Student: The target is an Archease domain-containing protein from Bacillota.

Target sequence: MSMAKGFLVVDHVADVRIKAWGEGFADVFSQVAKGMWSVMFGEAQIPAIDRWHIEVTGIDMEDLLIAFLNEQLVLFDTDGLVMAHIEELTIEAGPDGEELRLEAVLCGAPVSQVDANINVQIKAATFHGLELTPTEAWVTFDV

Starting binder sequence: VSSIEEIIKEVVEMARQIDQELRKSFREMMAHADGDDKEELKKIYRELRHILQIAAYDVLMRLKRRRRRREAQ

Modelled complex:
Amino acid sequence: MSMAKGFLVVDHVADVRIKAWGEGFADVFSQVAKGMWSVMFGEAQIPAIDRWHIEVTGIDMEDLLIAFLNEQLVLFDTDGLVMAHIEELTIEAGPDGEELRLEAVLCGAPVSQVDANINVQIKAATFHGLELTPTEAWVTFDV
Amino acid sequence: VSSIEEIIKEVVEMARQIDQELRKSFREMMAHADGDDKEELKKIYRELRHILQIAAYDVLMRLKRRRRRREAQ
Repeated sequence: MSMAKGFLVVDHVADVRIKAWGEGFADVFSQVAKGMWSVMFGEAQIPAIDRWHIEVTGIDMEDLLIAFLNEQLVLFDTDGLVMAHIEELTIEAGPDGEELRLEAVLCGAPVSQVDANINVQIKAATFHGLELTPTEAWVTFDV
Repeated sequence: VSSIEEIIKEVVEMARQIDQELRKSFREMMAHADGDDKEELKKIYRELRHILQIAAYDVLMRLKRRRRRREAQ
């Protein structure tokens, strides 16, 4: 009579996908980043009281975008830095053209200075369904 | 280490070093690959990059929960 075995499919959080657009890769990257932070903090006003530098590399433009977003997530998880906007962003090709380098100055605040709770935890930006052109991107986030 | 904060920073640095070595190795393999193999190597590299990010996230979350428990004691 007793059935001591079984399984249960439990609810899961769906992935989040963002479409962003702009004029050129720097605009598109900036808008994807703004979208990512909007997913996490909604319409909260993020103070622009701190500035920090990000430097990442990638093997192509798609890899560079993912590296840029994931570095922001690492800084949030370690230092509590929440982005309000990007002050500067440059992308340069390496000598052989097979490696790209991004440098950016981000403005924002420590999470302790943000008058809002986090809405959604993001684990990573992913390559799944990634689409990227000089004017548009689609990025899927693992939550 | 004396603090969880120092351990967290060391884990992040370790993950960054692994990522740098992964990219270096990928470039070396790409230098000797043909077009079909290049596309396959790129897919493998992307999967490894994602696995590293998820692993780093999971480790950091465990350390942050441990820190929170110590602050509550």

Tutor: All structures and effects here come from computation, not from experiment.

Student: The first trial is Tyr45Arg + Leu60Gln. On the binder's second helix, Tyr45 lies against target Ile59 and hydrogen-bonds to target Asp63, while Leu60 rests on target Thr78. What happens?

Tutor: Predicted affinity falls sharply, so the starting sequence remains the working design. Arg45 forms a salt bridge with Asp63 but leaves Ile59, as does binder Phe26. Gln60 touches target Asp77 instead of Thr78. Lost nonpolar contact probably outweighs the new charge pair, though neither change can be blamed alone.

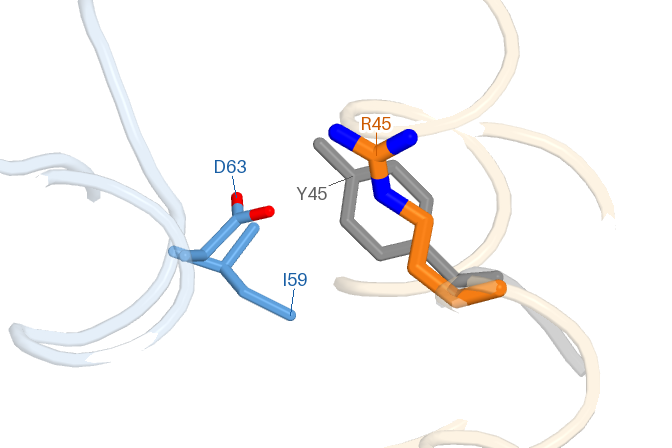
Tyr45Arg beside target Ile59 and Asp63, with the old side chain gray, the new one orange and target residues blue. These views use one predicted model apiece and draw its polar contacts as dashes; a bond that most other predictions lack is treated as absent in the text.

Student: What about Val12Thr + Tyr45Phe? Val12, on the first helix, touches target Val74 and Thr78, and Tyr45 spans target Ile59 and Asp63.

Tutor: This is expected to be a weaker binder and is set aside. Phe45 keeps Ile59 but has no hydroxyl to bond with Asp63, and Thr12 keeps only Thr78. Either loss could matter, and new links from binder Arg23 to target Asp63 and the Thr57 backbone apparently do not compensate.

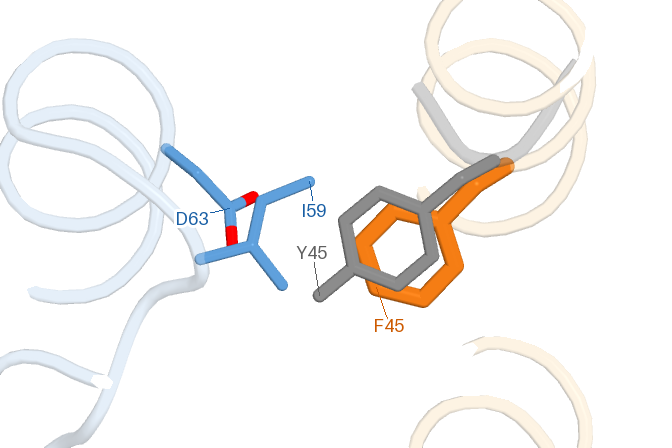
Tyr45Phe with target Ile59 and Asp63.

Student: Next is Gln53Ser + Tyr57Trp, on the second helix. Gln53 meets target Asn70 and Ala124, and Tyr57 lies against target Asp77 and Lys123.

Tutor: Predicted binding is much weaker, and the pair is dropped. The short serine hardly reaches its neighbors, while tryptophan keeps Lys123 but loses Asp77. Binder Lys64 gains a salt bridge to Asp77, but binder Leu60 leaves target Thr78. Shrinking one side chain while enlarging another may spoil the helix's fit.

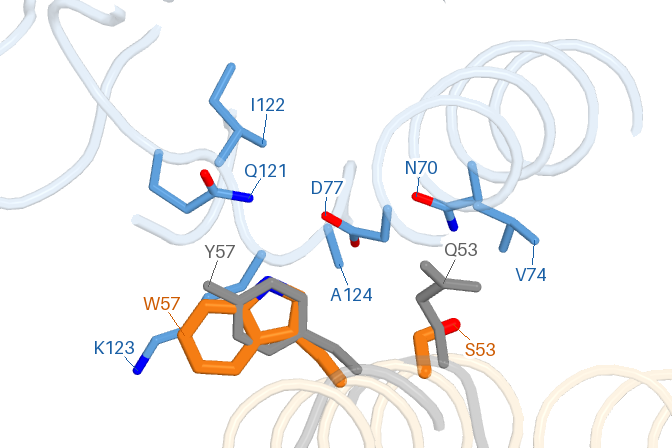
Gln53Ser + Tyr57Trp among target residues including Asn70, Asp77, Lys123 and Ala124.

Student: How does Arg23Lys + Arg27Phe fare? On the first helix, Arg23 hydrogen-bonds to target Thr57, touches Ile59 and pairs with Glu99. Arg27 forms salt bridges with target Asp96 and Glu99.

Tutor: Predicted affinity rises, and this becomes the working design. Lys23 lies along target Thr57 and Gly58, and Phe27 against target Ile59, Glu98 and Glu99. Covering these loop residues with a ring may be worth more than salt bridges that compete with water, although the two changes share the credit.

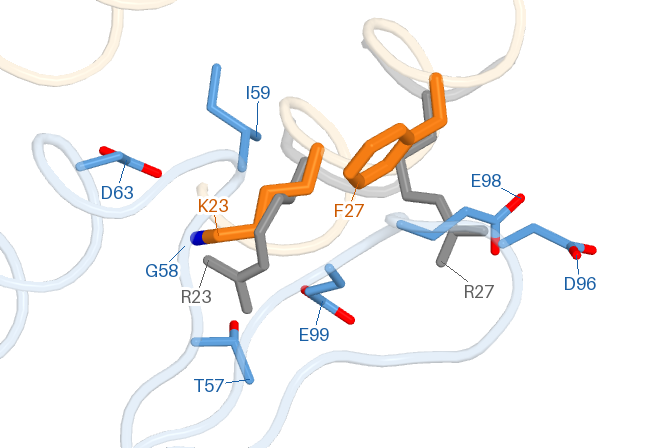
Arg23Lys + Arg27Phe near target Thr57, Gly58, Ile59, Asp96, Glu98 and Glu99.

Student: Then comes Val12Ile + Arg16Gln. In the working design, Val12 touches target Val74, and Arg16 forms a salt bridge with target Glu71.

Tutor: The pair is predicted to be deleterious and is not kept. Ile12 reaches both target Val74 and Thr78, but Gln16 only grazes Glu71. Losing the charge pair is a plausible cause, though extra bulk at position 12 could also contribute.

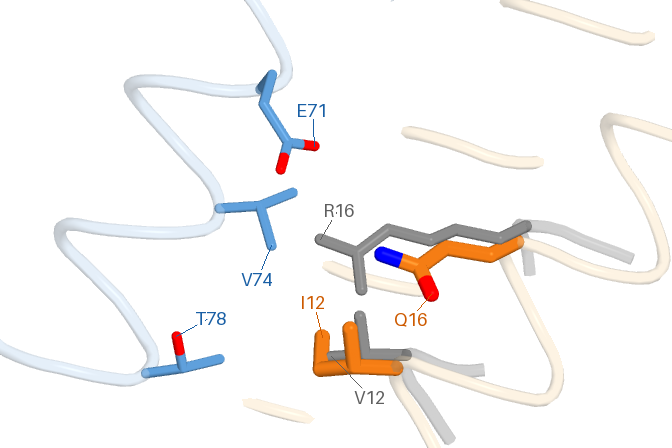
Val12Ile + Arg16Gln with target Glu71, Val74 and Thr78.

Student: What does Tyr57Asp do? The binder's tyrosine sits against target Asp77 and Lys123.

Tutor: Predicted affinity falls steeply, so tyrosine stays. Asp57 still touches Lys123, but brings its negative charge close to Asp77. Binder Leu60 and Met61 lose their contacts with target Thr78 and Asp77, and polar contacts farther away rearrange. Charge repulsion and the missing ring probably loosen this end of the helix.

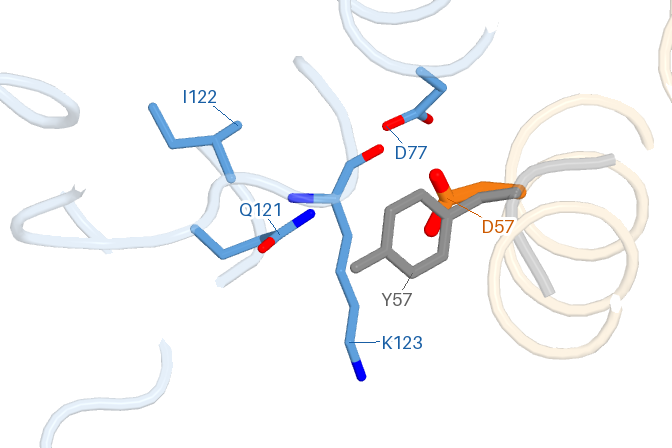
Tyr57Asp with target Asp77, Gln121, Ile122 and Lys123.

Student: And Phe26Tyr? That first-helix phenylalanine rests on target Ile59.

Tutor: It is predicted to be beneficial and joins the working design. Tyr26 keeps the Ile59 contact, and elsewhere binder Gln53 gains a hydrogen bond to the backbone of target Lys123. The added hydroxyl has no evident partner on the target, so the local contacts do not explain the gain.

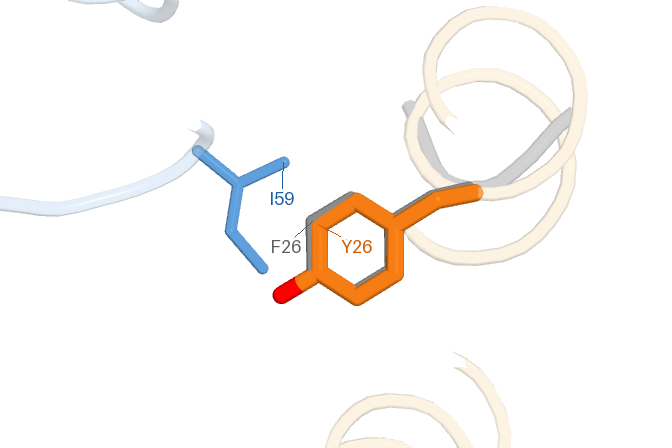
Phe26Tyr beside target Ile59.

Student: The next trial is Lys23Arg + Met61Phe. Lys23 touches target Thr57 and Gly58, and Met61, on the second helix, touches target Asp77.

Tutor: This is expected to be a much weaker binder, and neither change is kept. Arg23 makes little contact, Phe61 lies against target Gln121 and Lys123, and the binder shifts on the target. A few contacts form, but binder Tyr45 loses its hold on target Asp63. Since arginine was accommodated at position 23 in the starting design, the rigid ring is a reasonable suspect, but this trial does not isolate it.

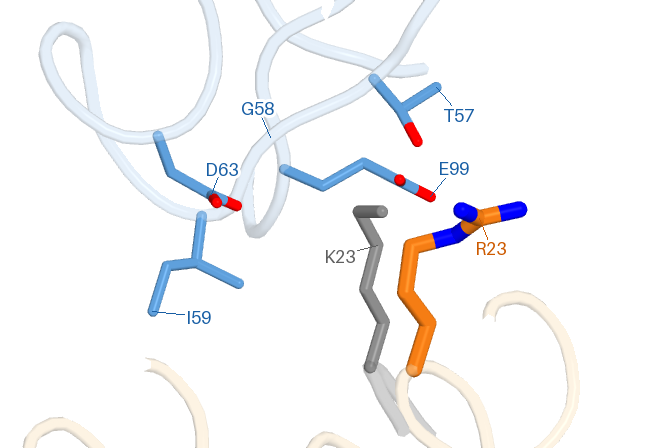
Lys23Arg with target Thr57, Gly58, Ile59, Asp63 and Glu99.

Student: What about Lys9His? This first-helix lysine has no consistent contact with the target.

Tutor: The change is predicted to be neutral, and Lys9 stays. Histidine finds no lasting partner either, which likely explains the result.

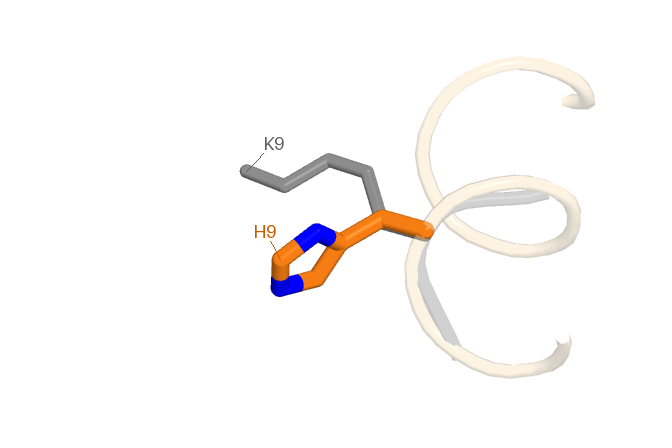
Lys9His, with no target residue near enough to show.

Student: And Glu6Arg, near the binder's N-terminus? The glutamate has no regular partner on the target.

Tutor: Predicted affinity is about the same, so the working design is unchanged. Arg6 also stays out of the interface, where reversing a charge would be more likely to matter.

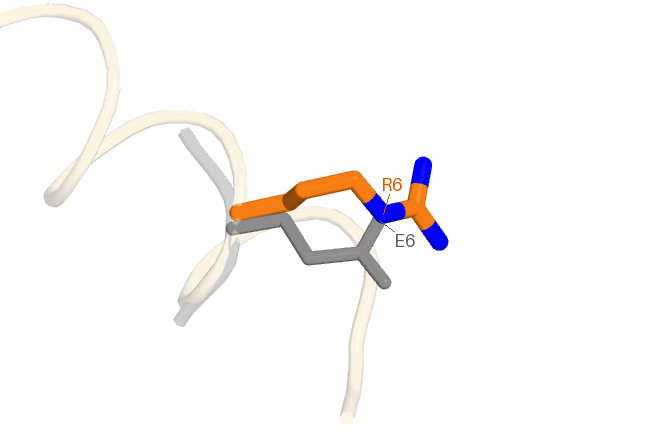
Glu6Arg, with no target residue close enough to draw.

Student: Next is Tyr45His. The tyrosine contacts target Ile59 and Asp63 and hydrogen-bonds to the latter.

Tutor: Predicted binding is weaker, and Tyr45 is retained. Histidine keeps Ile59 and the hydrogen bond but no longer nestles against Asp63. Binder Lys23 and Arg49 gain hydrogen bonds, while Lys23 loses target Gly58. Alongside the arginine and phenylalanine variants, this suggests the site favors a large ring and a polar tip together.

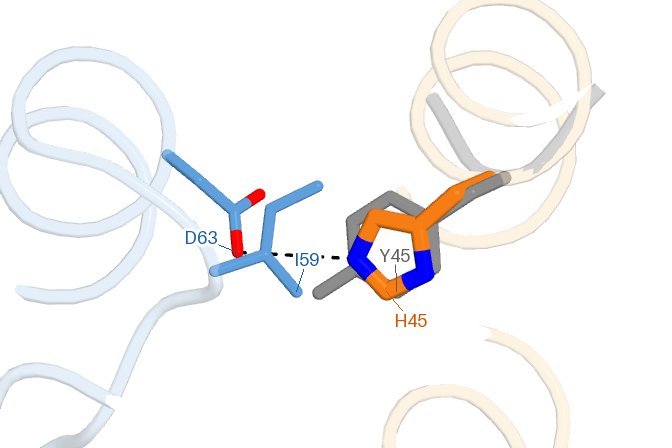
Tyr45His with target Ile59 and Asp63.

Student: What happens with Leu60Glu, where the leucine rests on target Thr78?

Tutor: It is predicted to be strongly deleterious and is discarded. The binder can no longer be placed reliably, so its new contacts are unknown. A carboxylate probably makes a poor partner for the methyl group of Thr78, especially with target Asp77 next door. The earlier pair containing Leu60Gln also fits a preference for a nonpolar residue.

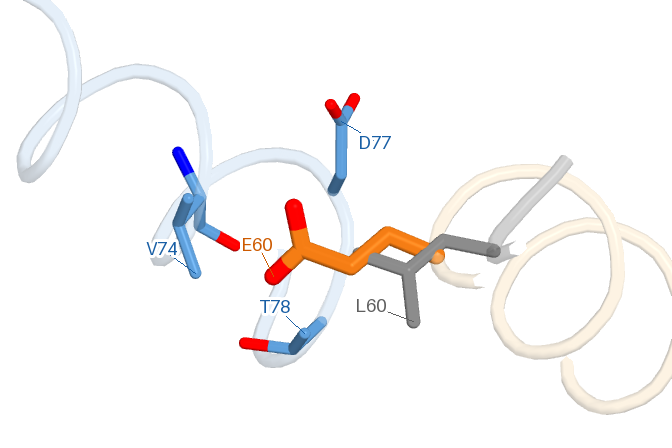
Leu60Glu overlaid on the earlier design's pose, with target Val74, Asp77 and Thr78.

Student: How about Ile8Leu + Arg16Leu? On the first helix, Ile8 touches target Thr78, and Arg16 pairs with target Glu71.

Tutor: Predicted affinity falls a long way, and both changes are dropped. The modelled placement is too uncertain to read contacts from. Leucine cannot form the Glu71 salt bridge, which echoes the pair containing Arg16Gln, but the altered branching at position 8 may matter too.

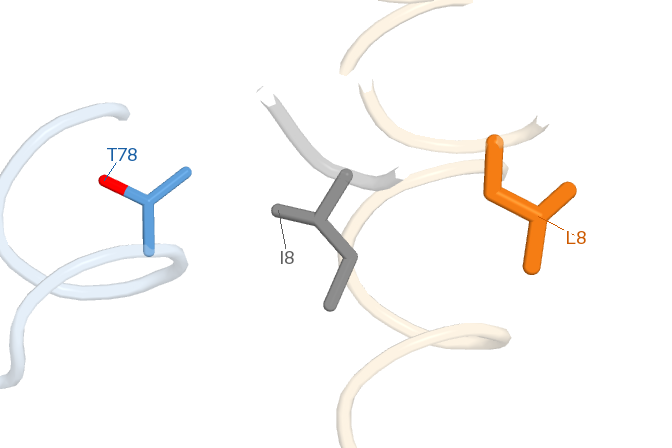
Ile8Leu overlaid on the earlier design's pose, beside target Thr78.

Student: Then there is Ile8Met + Val12Ala. Ile8 sits on target Thr78, and Val12 on target Val74.

Tutor: This is expected to be a stronger binder and becomes the working design. Met8 and Ala12 only brush the target. However, binder Lys9 gains a salt bridge to target Asp79, and binder Leu60 reaches target Asp77. Binder Lys64 trades its hydrogen bond to the Asp77 backbone for a salt bridge, while binder Tyr57 leaves that residue. Removing two branched side chains may let their neighbors settle differently, though neither change can be credited alone.

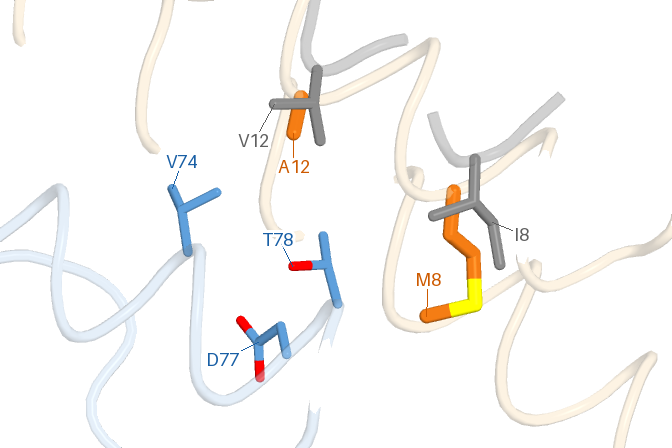
Ile8Met + Val12Ala with target Val74, Asp77 and Thr78.

Student: What does Ile51Ser + Val59Thr do? Neither of these second-helix residues is in sustained contact with the target.

Tutor: Predicted binding is essentially unchanged, and the pair is not carried forward. Both polar replacements remain outside the interface, which is probably why they are tolerated.

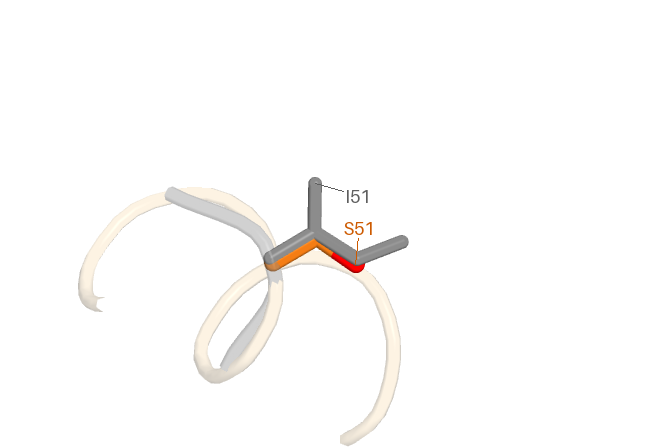
Ile51Ser, with no target residue within drawing distance.

Student: And Gln20Glu? That first-helix glutamine has no stable partner on the target.

Tutor: It is predicted to be neutral, so Gln20 stays. Binder Lys23 gains a hydrogen bond to target Thr57, but Glu20 itself engages nothing on the target, so its charge seems to matter little.

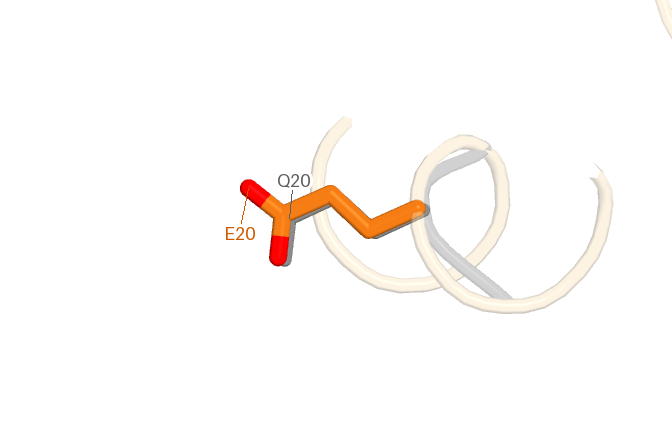
Gln20Glu, with no target residue near enough to appear.

Student: What about Arg66Ile? The arginine sits late in the second helix, without a persistent target contact.

Tutor: Predicted affinity holds about level, and the change is not adopted. Ile66 stays off the target too, which probably accounts for that. Elsewhere, binder Lys42 gains contact with target Ile59 as binder Lys23 loses it.

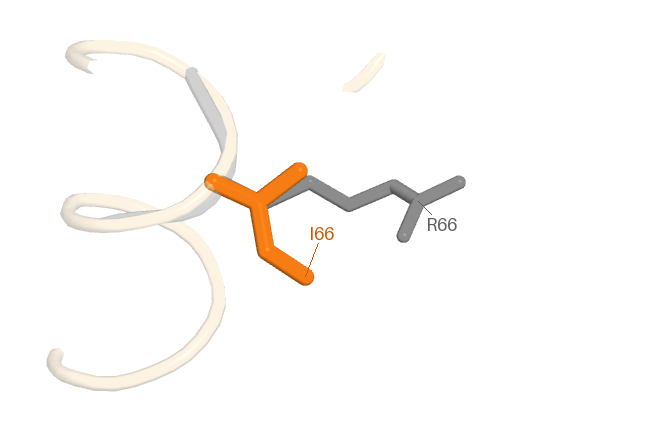
Arg66Ile, with no target residue close enough to include.

Student: Which design comes out best overall?

Tutor: The one carrying Ile8Met + Val12Ala + Arg23Lys + Phe26Tyr + Arg27Phe. Its predicted binding is much stronger than the starting design's, and its interface is modelled with confidence.

Final sequence: VSSIEEIMKEVAEMARQIDQELKKSYFEMMAHADGDDKEELKKIYRELRHILQIAAYDVLMRLKRRRRRREAQ

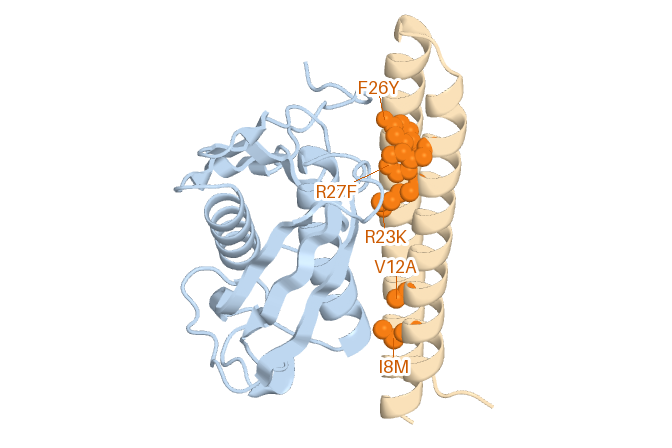
The final complex, with the target pale blue, the binder pale orange and side chains that differ from the start as orange spheres.

Student: So what does this target want from a binder?

Tutor: The predictions favor aromatic rings around target Ile59, supplied by binder Tyr26, Phe27 and Tyr45, with Lys23 alongside. Single changes support tyrosine over phenylalanine at 26, and over histidine at 45, where it also bonds to target Asp63.

Along the second helix, they favor Gln53 reaching target Asn70, Ala124 and the Lys123 backbone, Tyr57 against target Gln121 and Lys123, and nonpolar Leu60 and Met61 over target Asp77 and Thr78. On the first helix, they prefer methionine and alanine together at 8 and 12.

Positive binder residues meet the target's acids: Lys9 with Asp79, Arg16 with Glu71, Lys42 and Arg46 with Asp60, Arg49 with Asp63, and Lys64 with Asp77. That advice rests mostly on modelled contacts, and the pair containing Arg27Phe suggests some salt bridges are expendable.

The predictions argue most clearly against negative charge at binder positions 57 and 60. With less certainty, because the changes come in pairs, they also disfavor removing Arg16, shortening Gln53, or putting bulkier rings at 57 and 61. The changes tried at binder positions 6, 20, 51, 59 and 66 make little predicted difference.